# Reading an antibody interface, substitution by substitution

The target is a gamma-butyrobetaine hydroxylase-like N-terminal domain-containing protein, with this sequence: MTTSTPNVTDLKLKRKSRILEISFDNGEQYQLTCEMLRVYSPSAEVHGHGNPKLVTHKKNVNITRIEPVGNYAVKIVFDDGHDTGLFSWQVLYDLATHQVELWEKYLARLRAEKASREPLIAMNIKYN

The starting binder is an antibody Fv: VH: QVQLVQSGAEVKKPGSSVKVSCKASGGSSDIDNISWVRQAPGQGLEWMGRIITDIGFTNYAQKFQGRVTITADKSTSTAYMELSSLRSEDTAVYYCARVAKDTKTHPPYMDYWGQGTLVTVSS VL: DIQMTQSPSSVSASVGDRVTITCRASQGINKHLAWYQQTPGKAPKLLIYAASTLQSGVPSRFSGSGSGTDFTLTISSLQPEDFATYYCQQSGGLLWTFGPGTKVDIK

Modelled complex:
């Protein structure tokens, strides 16, 4: 049996709640927080070459724009300047369908590394 | 009611560009999601692309990629479609249409259309 | 891109006839299909979305059915104002396509 990733059919940003709503051609619709998308962004900066970086301090991040890349992916641009993640339909669907599990893993990693989701305060802010 | 009013007919020379406007009389929420469709004389409907204005998302049919630019100005409740490097086969009526979608799982569709703008490309 | 075909390309019919128009997608699009009516010289008008949901203000003699790749628009009893061209349009992804159209003419 072949399985195929469903195609994205629509995108809606709920800017006040920082939620991206994604519709798929199988009739399913999911809500992903901008933070979730940011911390799991599939970019060289986030994943590195074999050493995934723990992304921190992104609780309040929002999306500024979304750009199509080919027929099967989008680039999501965040208000912290991050714009290097290509979100394929496969990546979006995997995040959407496993978000509870992935979120718990992220929180566990934050605790293990004694890191925070909270925005940096002025004394520690390096840049946006 | 939703009303989309397009700019008037234009006659253009090959190689030039055209920019068609589409103004929503009911307010800027009617241009949150706008699609452009054209129809050459005696031919069927051809989807060109759409804009989701709040996220700057534009998506174009492959045939028009590189020649079409769709924009919106929320302050004037107006969407625009610009087609460059015009050729005689670009002679058509150009429609804007509002993309409405249900708040549930219903797919997007074009529920209100502008009156159309005839663009004639001739030497 | 998802290609759309329609059959027949045209049909001649009389007032009161039942008219059936089919639309086929080159790949599965679930229920992401809409039907539009266009009379000459006018903008298209939405009839049906989500394959089978009738747009507000559209007469009940219009109905749509289908899922996946095969879709049908039916006019149960043709009226004089129904002589027009009918287009299907898929939204099964971010790239949309219209079918080529079916012209319904008076017999």
């Amino acid at each position: 049996m072949t399985t195929s990733t469903p195609n994205v059919t629509d995108l809606k940003l709920k800017r006040k709640s920082r939620i991206l709503e994604i519709s798929f051609d199988n009739g399913e619709q999911y809500q992903l927080t901008c933070e979730m998308l940011r911390v799991y962004s599939p970019s060289a900066e986030v994943h590195g070459h074999g050493n995934p970086k723990l992304v921190t301090h992104k609780k309040n991040v929002n999306i500024t724009r979304i750009e199509p890349v080919g027929n099967y992916a989008v680039k999501i641009v965040f208000d912290d300047g991050h714009d290097t993640g290509l979100f394929s339909w496969q990546v979006l669907y995997d995040l959407a369908t496993h978000q509870v599990e992935l979120w718990e893993k992220y929180l566990a990693r934050l605790r293990a590394e004694k890191a925070s989701r909270e925005p940096l305060i002025a004394m520690n802010i390096k840049y946006n | 009611q939703v009303q989309l009013v397009q700019s008037g007919a234009e006659v253009k020379k090959p190689g030039s560009s055209v920019k068609v406007s589409c103004k929503a009389s009911g307010g800027s929420s009617d241009i949150d999601n706008i699609s452009w469709v054209r129809q050459a004389p005696g031919q069927g409907l051809e989807w060109m692309g759409r804009i989701i204005t709040d996220i700057g998302f534009t998506n174009y049919a492959q045939k028009f990629q590189g020649r079409v630019t769709i924009t919106a100005d929320k302050s004037t409740s107006t969407a625009y479609m610009e087609l460059s490097s015009l050729r005689s086969e670009d002679t058509a009526v150009y429609y804007c249409a509002r993309v409405a979608k249900d708040t549930k799982t219903h797919p997007p569709y074009m529920d209100y259309w502008g009156q159309g703008t005839l663009v004639t490309v001739s030497s | 891109d998802i290609q759309m075909t329609q059959s027949p390309s045209s049909v001649s019919a009389s007032v009161g006839d039942r008219v059936t128009i089919t639309c086929r997608a080159s790949q599965g699009i679930n229920k992401h299909l809409a039907w539009y009516q266009q009379t000459p010289g006018k903008a298209p008008k939405l009839l049906i979305y989500a394959a089978s949901t009738l747009q507000s203000g559209v007469p009940s003699r219009f109905s749509g059915s289908g899922s996946g790749t095969d879709f049908t628009l039916t006019i149960s009893s043709l009226q004089p104002e129904d002589f027009a061209t009918y287009y299907c349009q898929q939204s099964g992804g971010l790239l949309w396509t219209f079918g080529p159209g079916t012209k319904v003419d008076i017999k």

The prefixes H: and L: mark the binder's heavy and light chains, and residues without a prefix belong to the target. Numbering runs sequentially along each chain and follows no antibody scheme. All structures and binding outcomes here are computed predictions, with no experimental measurements behind them.

The site is built largely from strands and their neighboring loops. In CDR-H2, H:Ile55 and H:Phe57 cover a mostly hydrophobic patch that includes Leu11, Leu13, Ile66 and Pro68, while H:Arg50 forms a salt bridge with Asp10. CDR-H3 reaches Asp10, Lys12 and Gln29. On the light chain, L:Asn30 and L:His32 meet the loop around Asp25, and L:Leu94 rests against Val8, Thr9 and the helix residue Trp89.

Each step is compared with the parent sequence, meaning the best design so far.

## Step 1. H:G56L and L:G92Q

Our model estimates that H:G56L and L:G92Q together greatly diminish binding. In the parent, H:Gly56 in CDR-H2 grazes Ile66, and L:Gly92 in CDR-L3 lies just within reach of Asn7, Thr9 and Asp25. The variant cannot be placed reliably on the target, so we have no new contacts to read.

Glycine fits tight spaces and allows backbone angles that other residues resist. Either property could matter here, but the paired change cannot tell us which position is responsible. The parent stays.

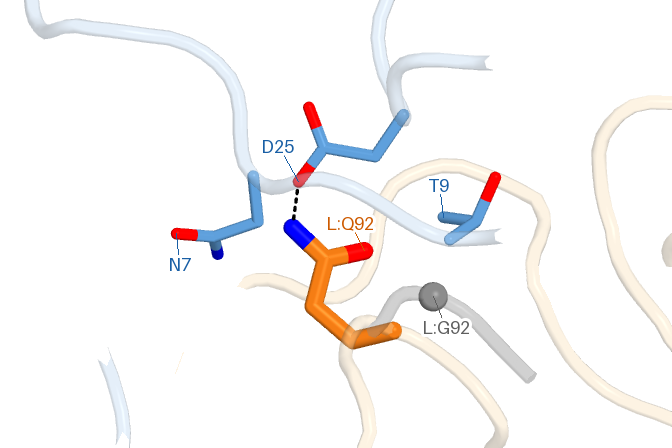
L:G92Q near Asn7, Thr9 and Asp25, with the old side chain in gray, the new one in orange and target residues in blue. The close-ups each come from a single predicted structure, whose polar contacts are dashed; only those that persist from model to model count as bonds in the text.

## Step 2. L:L95Y

The sequence containing L:L95Y is predicted to bind the target more tightly. Leucine at this CDR-L3 position only brushes Asn71. Tyrosine packs against that residue and makes a hydrogen bond to the backbone of Gly70.

A longer side chain with a flat ring and a polar tip plausibly suits this loop, where exposed backbone offers hydrogen-bonding partners that leucine's side chain cannot use. L:Tyr95 joins the parent sequence.

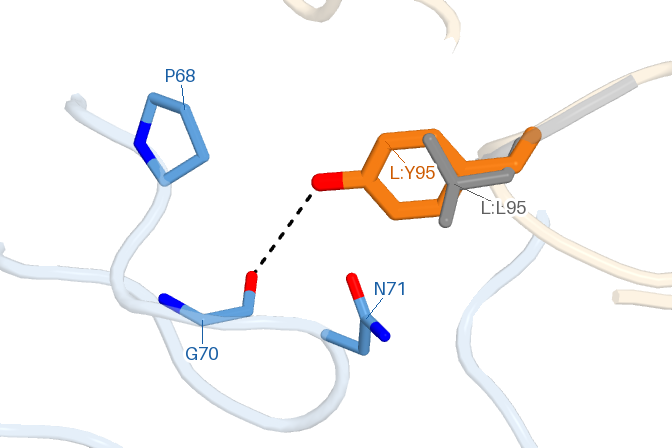
L:L95Y beside Pro68, Gly70 and Asn71.

## Step 3. H:F57W

Compared with the parent, the binder carrying H:F57W shows a large predicted loss of affinity. H:Phe57 sits amid Leu11, Ile66, Glu67, Pro68 and Val74, and with tryptophan there the model finds no convincing bound arrangement.

Both residues are aromatic, but the indole is larger and carries a polar NH. The likely lesson is that this patch fits phenylalanine closely, and we keep it.

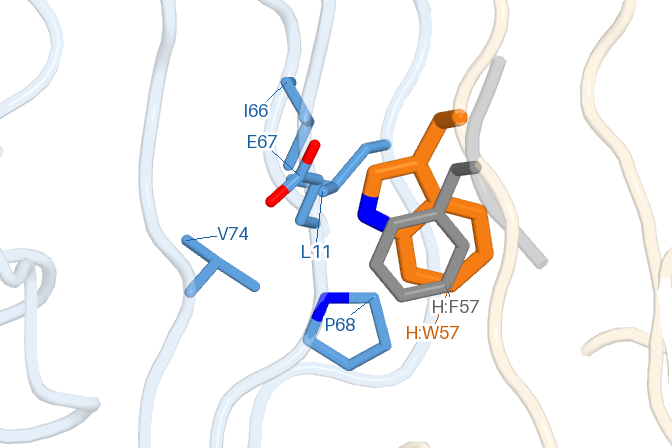
H:F57W among Leu11, Ile66, Glu67, Pro68 and Val74.

## Step 4. H:K101S

Our model estimates that H:K101S boosts binding. This CDR-H3 lysine lay against Asp10 and Lys12 in the starting design, but it holds no consistent contact in the current parent. Serine makes only a glancing approach to Asp10.

So little contact hardly explains the gain. One possibility is that it helps to remove a long, flexible, positive side chain from the neighborhood of Lys12. H:Ser101 is carried forward.

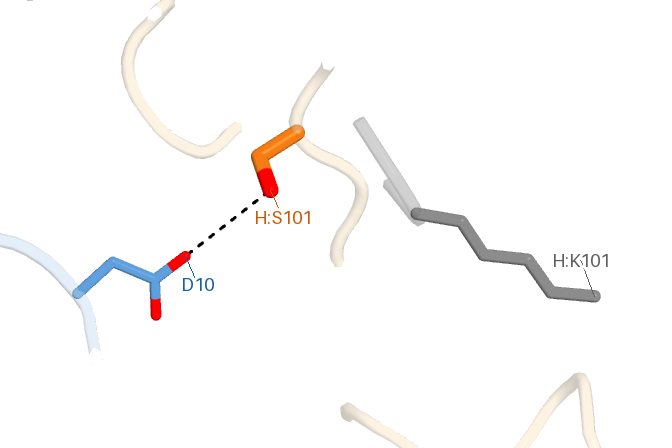
H:K101S near Asp10, with the old binder laid onto the new pose.

## Step 5. L:G92R

The sequence containing L:G92R is predicted to bind far more loosely. Where glycine skimmed Asn7, Thr9 and Asp25, arginine packs against Asp25 and forms a salt bridge with it. H:Arg50 also gains a hydrogen bond to the backbone of Thr9.

These contacts look favorable and do not account for the result. Crowding or loop strain may outweigh them, which would also fit the glutamine tried in step 1. Notice that a new salt bridge does not guarantee a better design. The parent retains L:Gly92.

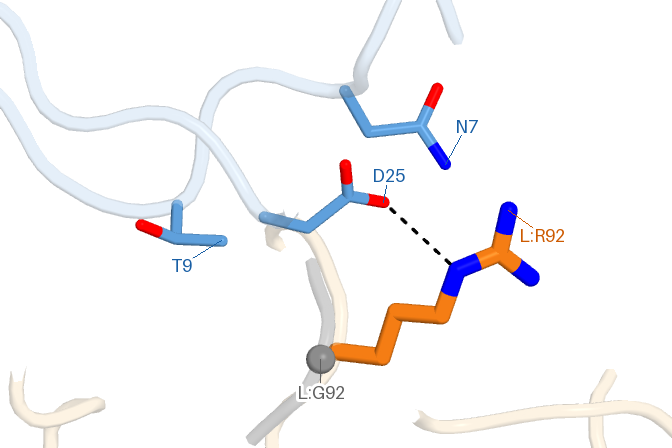
L:G92R beside Asn7, Thr9 and Asp25.

## Step 6. H:T105Y

Relative to the parent, the binder carrying H:T105Y shows a loss of predicted affinity. Threonine at this CDR-H3 position makes marginal contact with Gln29, and tyrosine does no more.

The ring adds bulk without finding a surface to cover, though the contacts leave it unclear why that should be harmful. H:Thr105 remains.

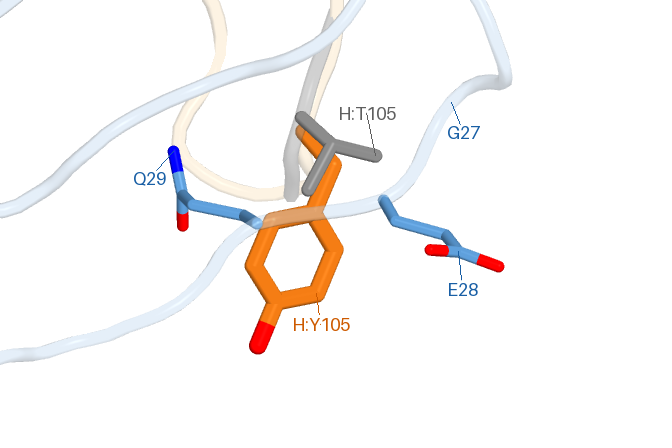
H:T105Y near Gly27, Glu28 and Gln29.

## Step 7. H:R50S and H:I55M

Our model estimates that combining H:R50S with H:I55M sharply diminishes binding. In the parent, H:Arg50 pairs with Asp10, while H:Ile55 packs on Leu13 and Ile66 and shares a backbone-to-backbone hydrogen bond with Ile66. The variant has no dependable pose.

Serine has neither the charge nor the reach for the salt bridge. Methionine is hydrophobic, but it is more flexible than the β-branched isoleucine and may support the backbone pairing less well. We cannot divide the loss between them, and neither is kept.

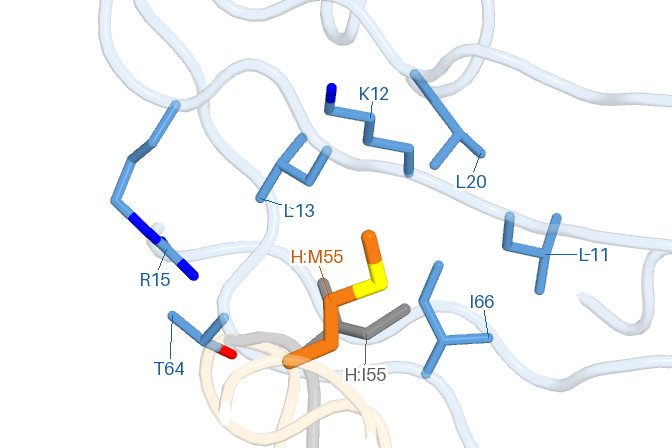
H:I55M near Leu11, Leu13, Arg15 and Ile66, with the variant laid onto the earlier design's pose.

## Step 8. L:H32D

The sequence containing L:H32D is expected to bind much more loosely. L:His32, in CDR-L1, packs against Asp25, whereas the aspartate variant yields no trustworthy complex.

The substitution removes a ring and puts a negative charge next to an acidic target residue. Repulsion and lost packing are both reasonable explanations. The histidine stays.

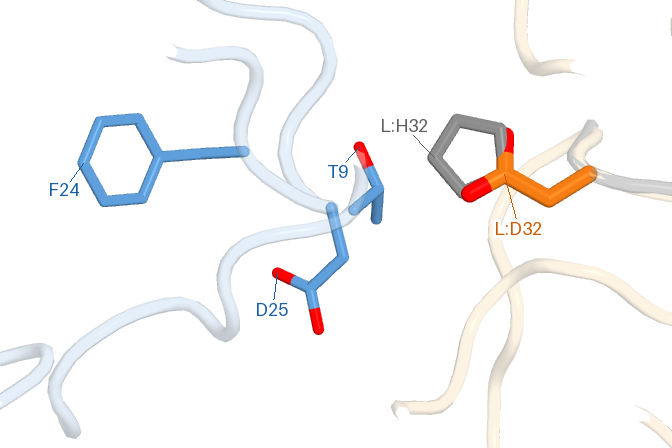
L:H32D near Thr9, Phe24 and Asp25, with the variant laid onto the earlier design's pose.

## Step 9. L:L94G

Against the parent, the binder carrying L:L94G shows a steep drop in predicted affinity. L:Leu94 lies on Val8, Thr9 and Trp89, and without its side chain the model cannot settle on a binding pose.

Glycine would leave this largely nonpolar surface uncovered and could also loosen CDR-L3. We infer that position 94 is an anchor, and the parent is unchanged.

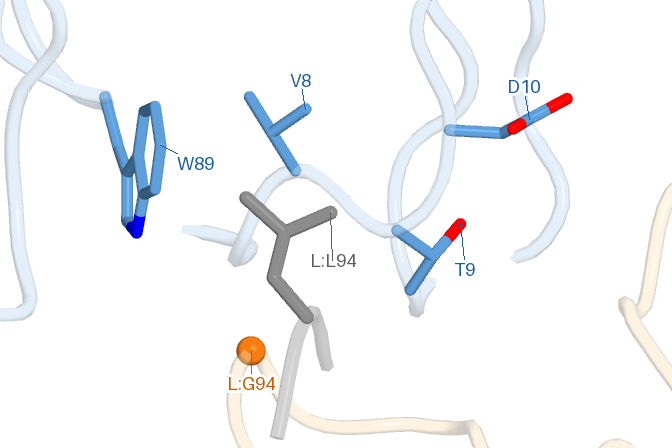
L:L94G beside Val8, Thr9, Asp10 and Trp89.

## Step 10. H:G56R and H:N59S

Our model estimates that H:G56R together with H:N59S boosts binding. Glycine only grazed Ile66, but arginine packs along Arg65. Position 59, also in CDR-H2, has no stable target contact as either asparagine or serine. Elsewhere, L:Tyr95 gains packing on Gly70, and H:Phe57 loses it on Glu67.

The new pairing brings like charges close together. Arginines can nevertheless stack their flat guanidinium groups, which may offset the repulsion. Neither substitution is tested alone, so the credit belongs to the pair, and both enter the parent sequence. We also learn that position 56 can hold a large residue, which points toward L:G92Q in step 1 without clearing H:G56L.

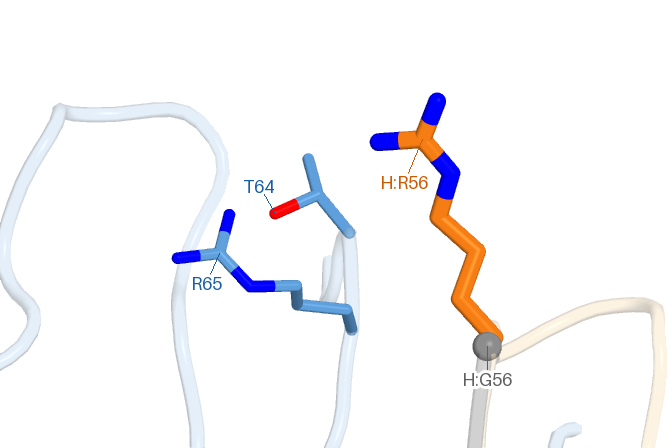
H:G56R beside Thr64 and Arg65.

## Step 11. H:I52D and L:L94G

The sequence containing H:I52D and L:L94G is predicted to bind far more loosely. In the parent, H:Ile52 of CDR-H2 rests on Leu11, and L:Leu94 covers Val8, Thr9 and Trp89. No reliable complex emerges for the variant.

A carboxylate is a poor partner for leucine. However, L:L94G was already very damaging in step 9 and could explain the whole result, so we learn little about position 52. Both substitutions are dropped.

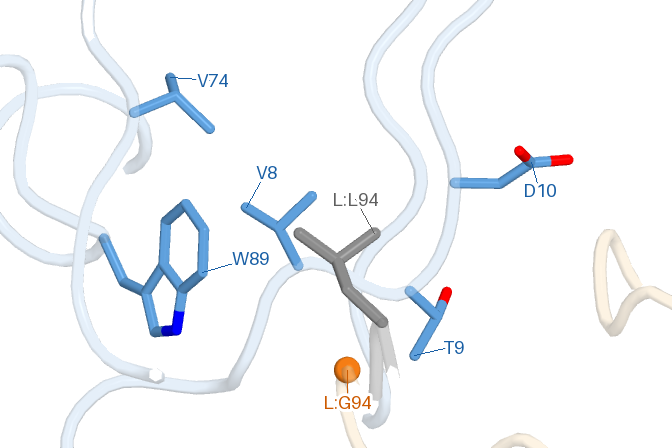
L:L94G near Val8, Thr9, Asp10, Val74 and Trp89, with the variant laid onto the earlier design's pose.

## Step 12. H:F57S and L:L94F

Compared with the parent, the binder carrying H:F57S and L:L94F shows a large loss of computed affinity. The parent's H:Phe57 covers Leu11, Ile66 and Pro68, and its L:Leu94 contacts Val8, Thr9 and Trp89. The variant's placement is too uncertain to interpret.

Serine strips the ring from one hydrophobic contact, while phenylalanine enlarges another. This step alone cannot separate the two effects, and the parent stands.

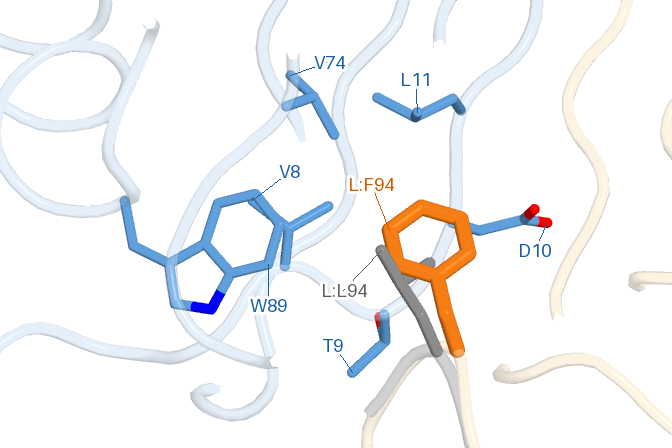
L:L94F near Val8, Thr9, Leu11 and Trp89, with the variant laid onto the earlier design's pose.

## Step 13. L:L94F

Our model estimates that L:L94F alone leaves binding about the same. Phenylalanine keeps leucine's contacts with Val8, Thr9 and Trp89 and extends to Asp10 and Leu11. H:Phe57 regains Glu67, but H:Ile52 loses its packing on Leu11, and L:Tyr95 loses its packing on Gly70.

These gains and losses may roughly cancel. Position 94 appears to accept either hydrophobic residue, which makes H:F57S the likely cause of the loss in step 12. With no clear gain, the parent keeps leucine.

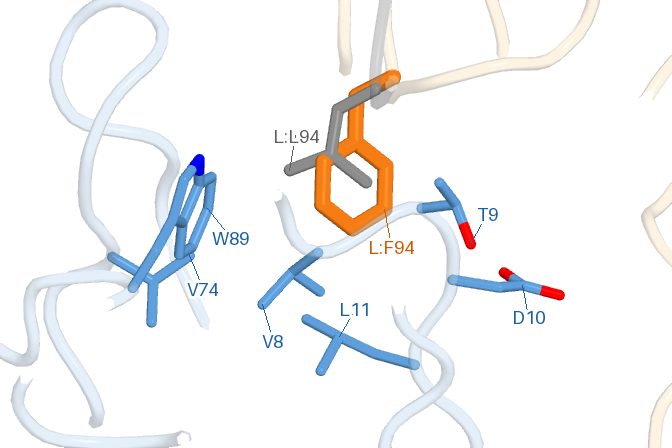
L:L94F among Val8, Thr9, Asp10, Leu11, Val74 and Trp89.

## Step 14. H:I52M and H:T105E

The sequence containing H:I52M and H:T105E is predicted to bind much more loosely. Methionine packs on Leu11 just as isoleucine does. Glutamate gives up threonine's faint contacts with Gly27 and Gln29 and finds no lasting replacement. H:Phe57 picks up Glu67, while L:Tyr95 loses its packing on Gly70.

These modest shifts do not explain so large a loss. Methionine might shape CDR-H2 differently, or glutamate might be repelled by the target's Glu28, but neither idea is tested separately. The parent stays.

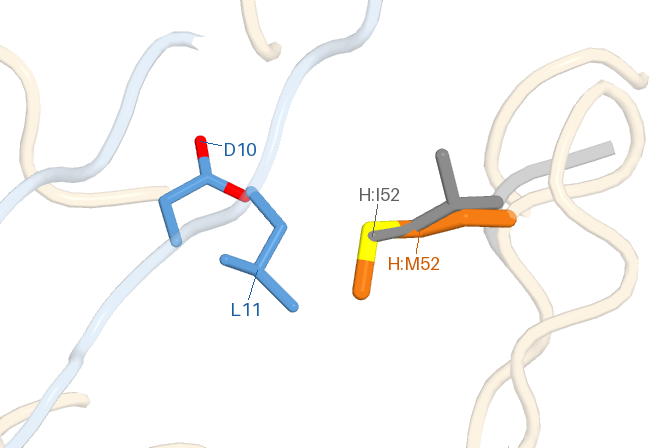
H:I52M beside Asp10 and Leu11.

## Step 15. H:P107V

Relative to the parent, the binder carrying H:P107V shows a gain in predicted affinity. Neither proline nor valine at this CDR-H3 position keeps contact with the target. The changes appear on either side: H:His106 now packs on Gln29, and H:Pro108 no longer packs on Asp10.

Replacing proline frees the backbone, so the effect is probably indirect, with the loop settling into a shape that presents the histidine better. H:Val107 is kept.

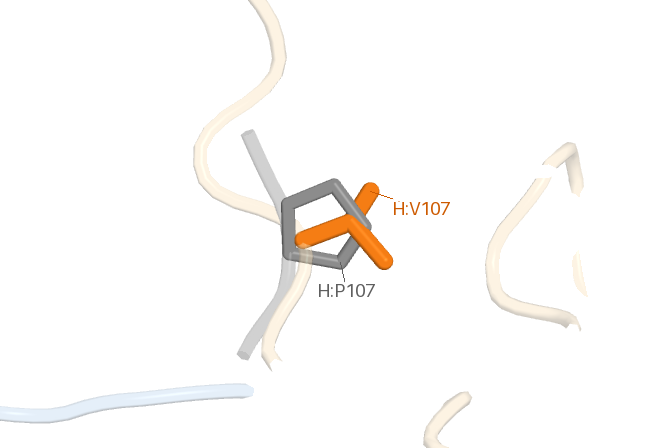
H:P107V, with no target residue close enough to be drawn.

## The resulting design

The design from step 15 is the best overall. It carries H:G56R, H:N59S, H:K101S, H:P107V and L:L95Y, and it is predicted to bind far better than the starting antibody, with a confidently modelled interface.

Its sequence is: VH: QVQLVQSGAEVKKPGSSVKVSCKASGGSSDIDNISWVRQAPGQGLEWMGRIITDIRFTSYAQKFQGRVTITADKSTSTAYMELSSLRSEDTAVYYCARVASDTKTHVPYMDYWGQGTLVTVSS VL: DIQMTQSPSSVSASVGDRVTITCRASQGINKHLAWYQQTPGKAPKLLIYAASTLQSGVPSRFSGSGSGTDFTLTISSLQPEDFATYYCQQSGGLYWTFGPGTKVDIK

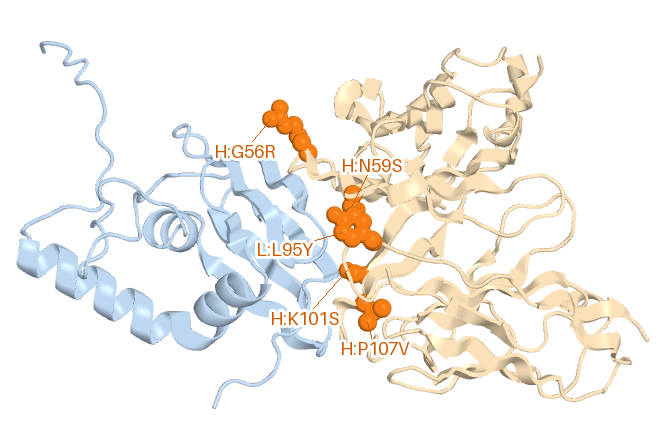
The whole final complex, with the target in pale blue, the binder in pale orange and the side chains that differ from the start as orange spheres.

## What this target wants from a binder

The predictions favor two hydrophobic anchors. One is H:Phe57, alongside H:Ile55, on the patch formed by Leu11, Leu13, Ile66 and Pro68. The other is L:94 against Thr9 and Trp89, where leucine and phenylalanine serve about equally.

Around these, the favored design has the salt bridge from H:Arg50 to Asp10 and backbone hydrogen bonds from H:Ile55 to Ile66 and from H:Asp54 to Arg15. L:Asn30 and L:His32 hold Asp25, L:Tyr95 reaches Gly70 and Asn71, and H:His106 packs on and hydrogen-bonds to Gln29. The predictions also favor serine over lysine at H:101, valine over proline at H:107, and H:Arg56 against Arg65 when paired with H:Ser59.

They disfavor tryptophan and probably serine at H:57, glycine at L:94, aspartate at L:32 and tyrosine at H:105. L:92 is best left as glycine, even though arginine there can form a salt bridge. Changes at H:50, H:52 and H:55 appear only in pairs with large predicted losses, so keeping those residues is prudent, although their individual importance remains unresolved.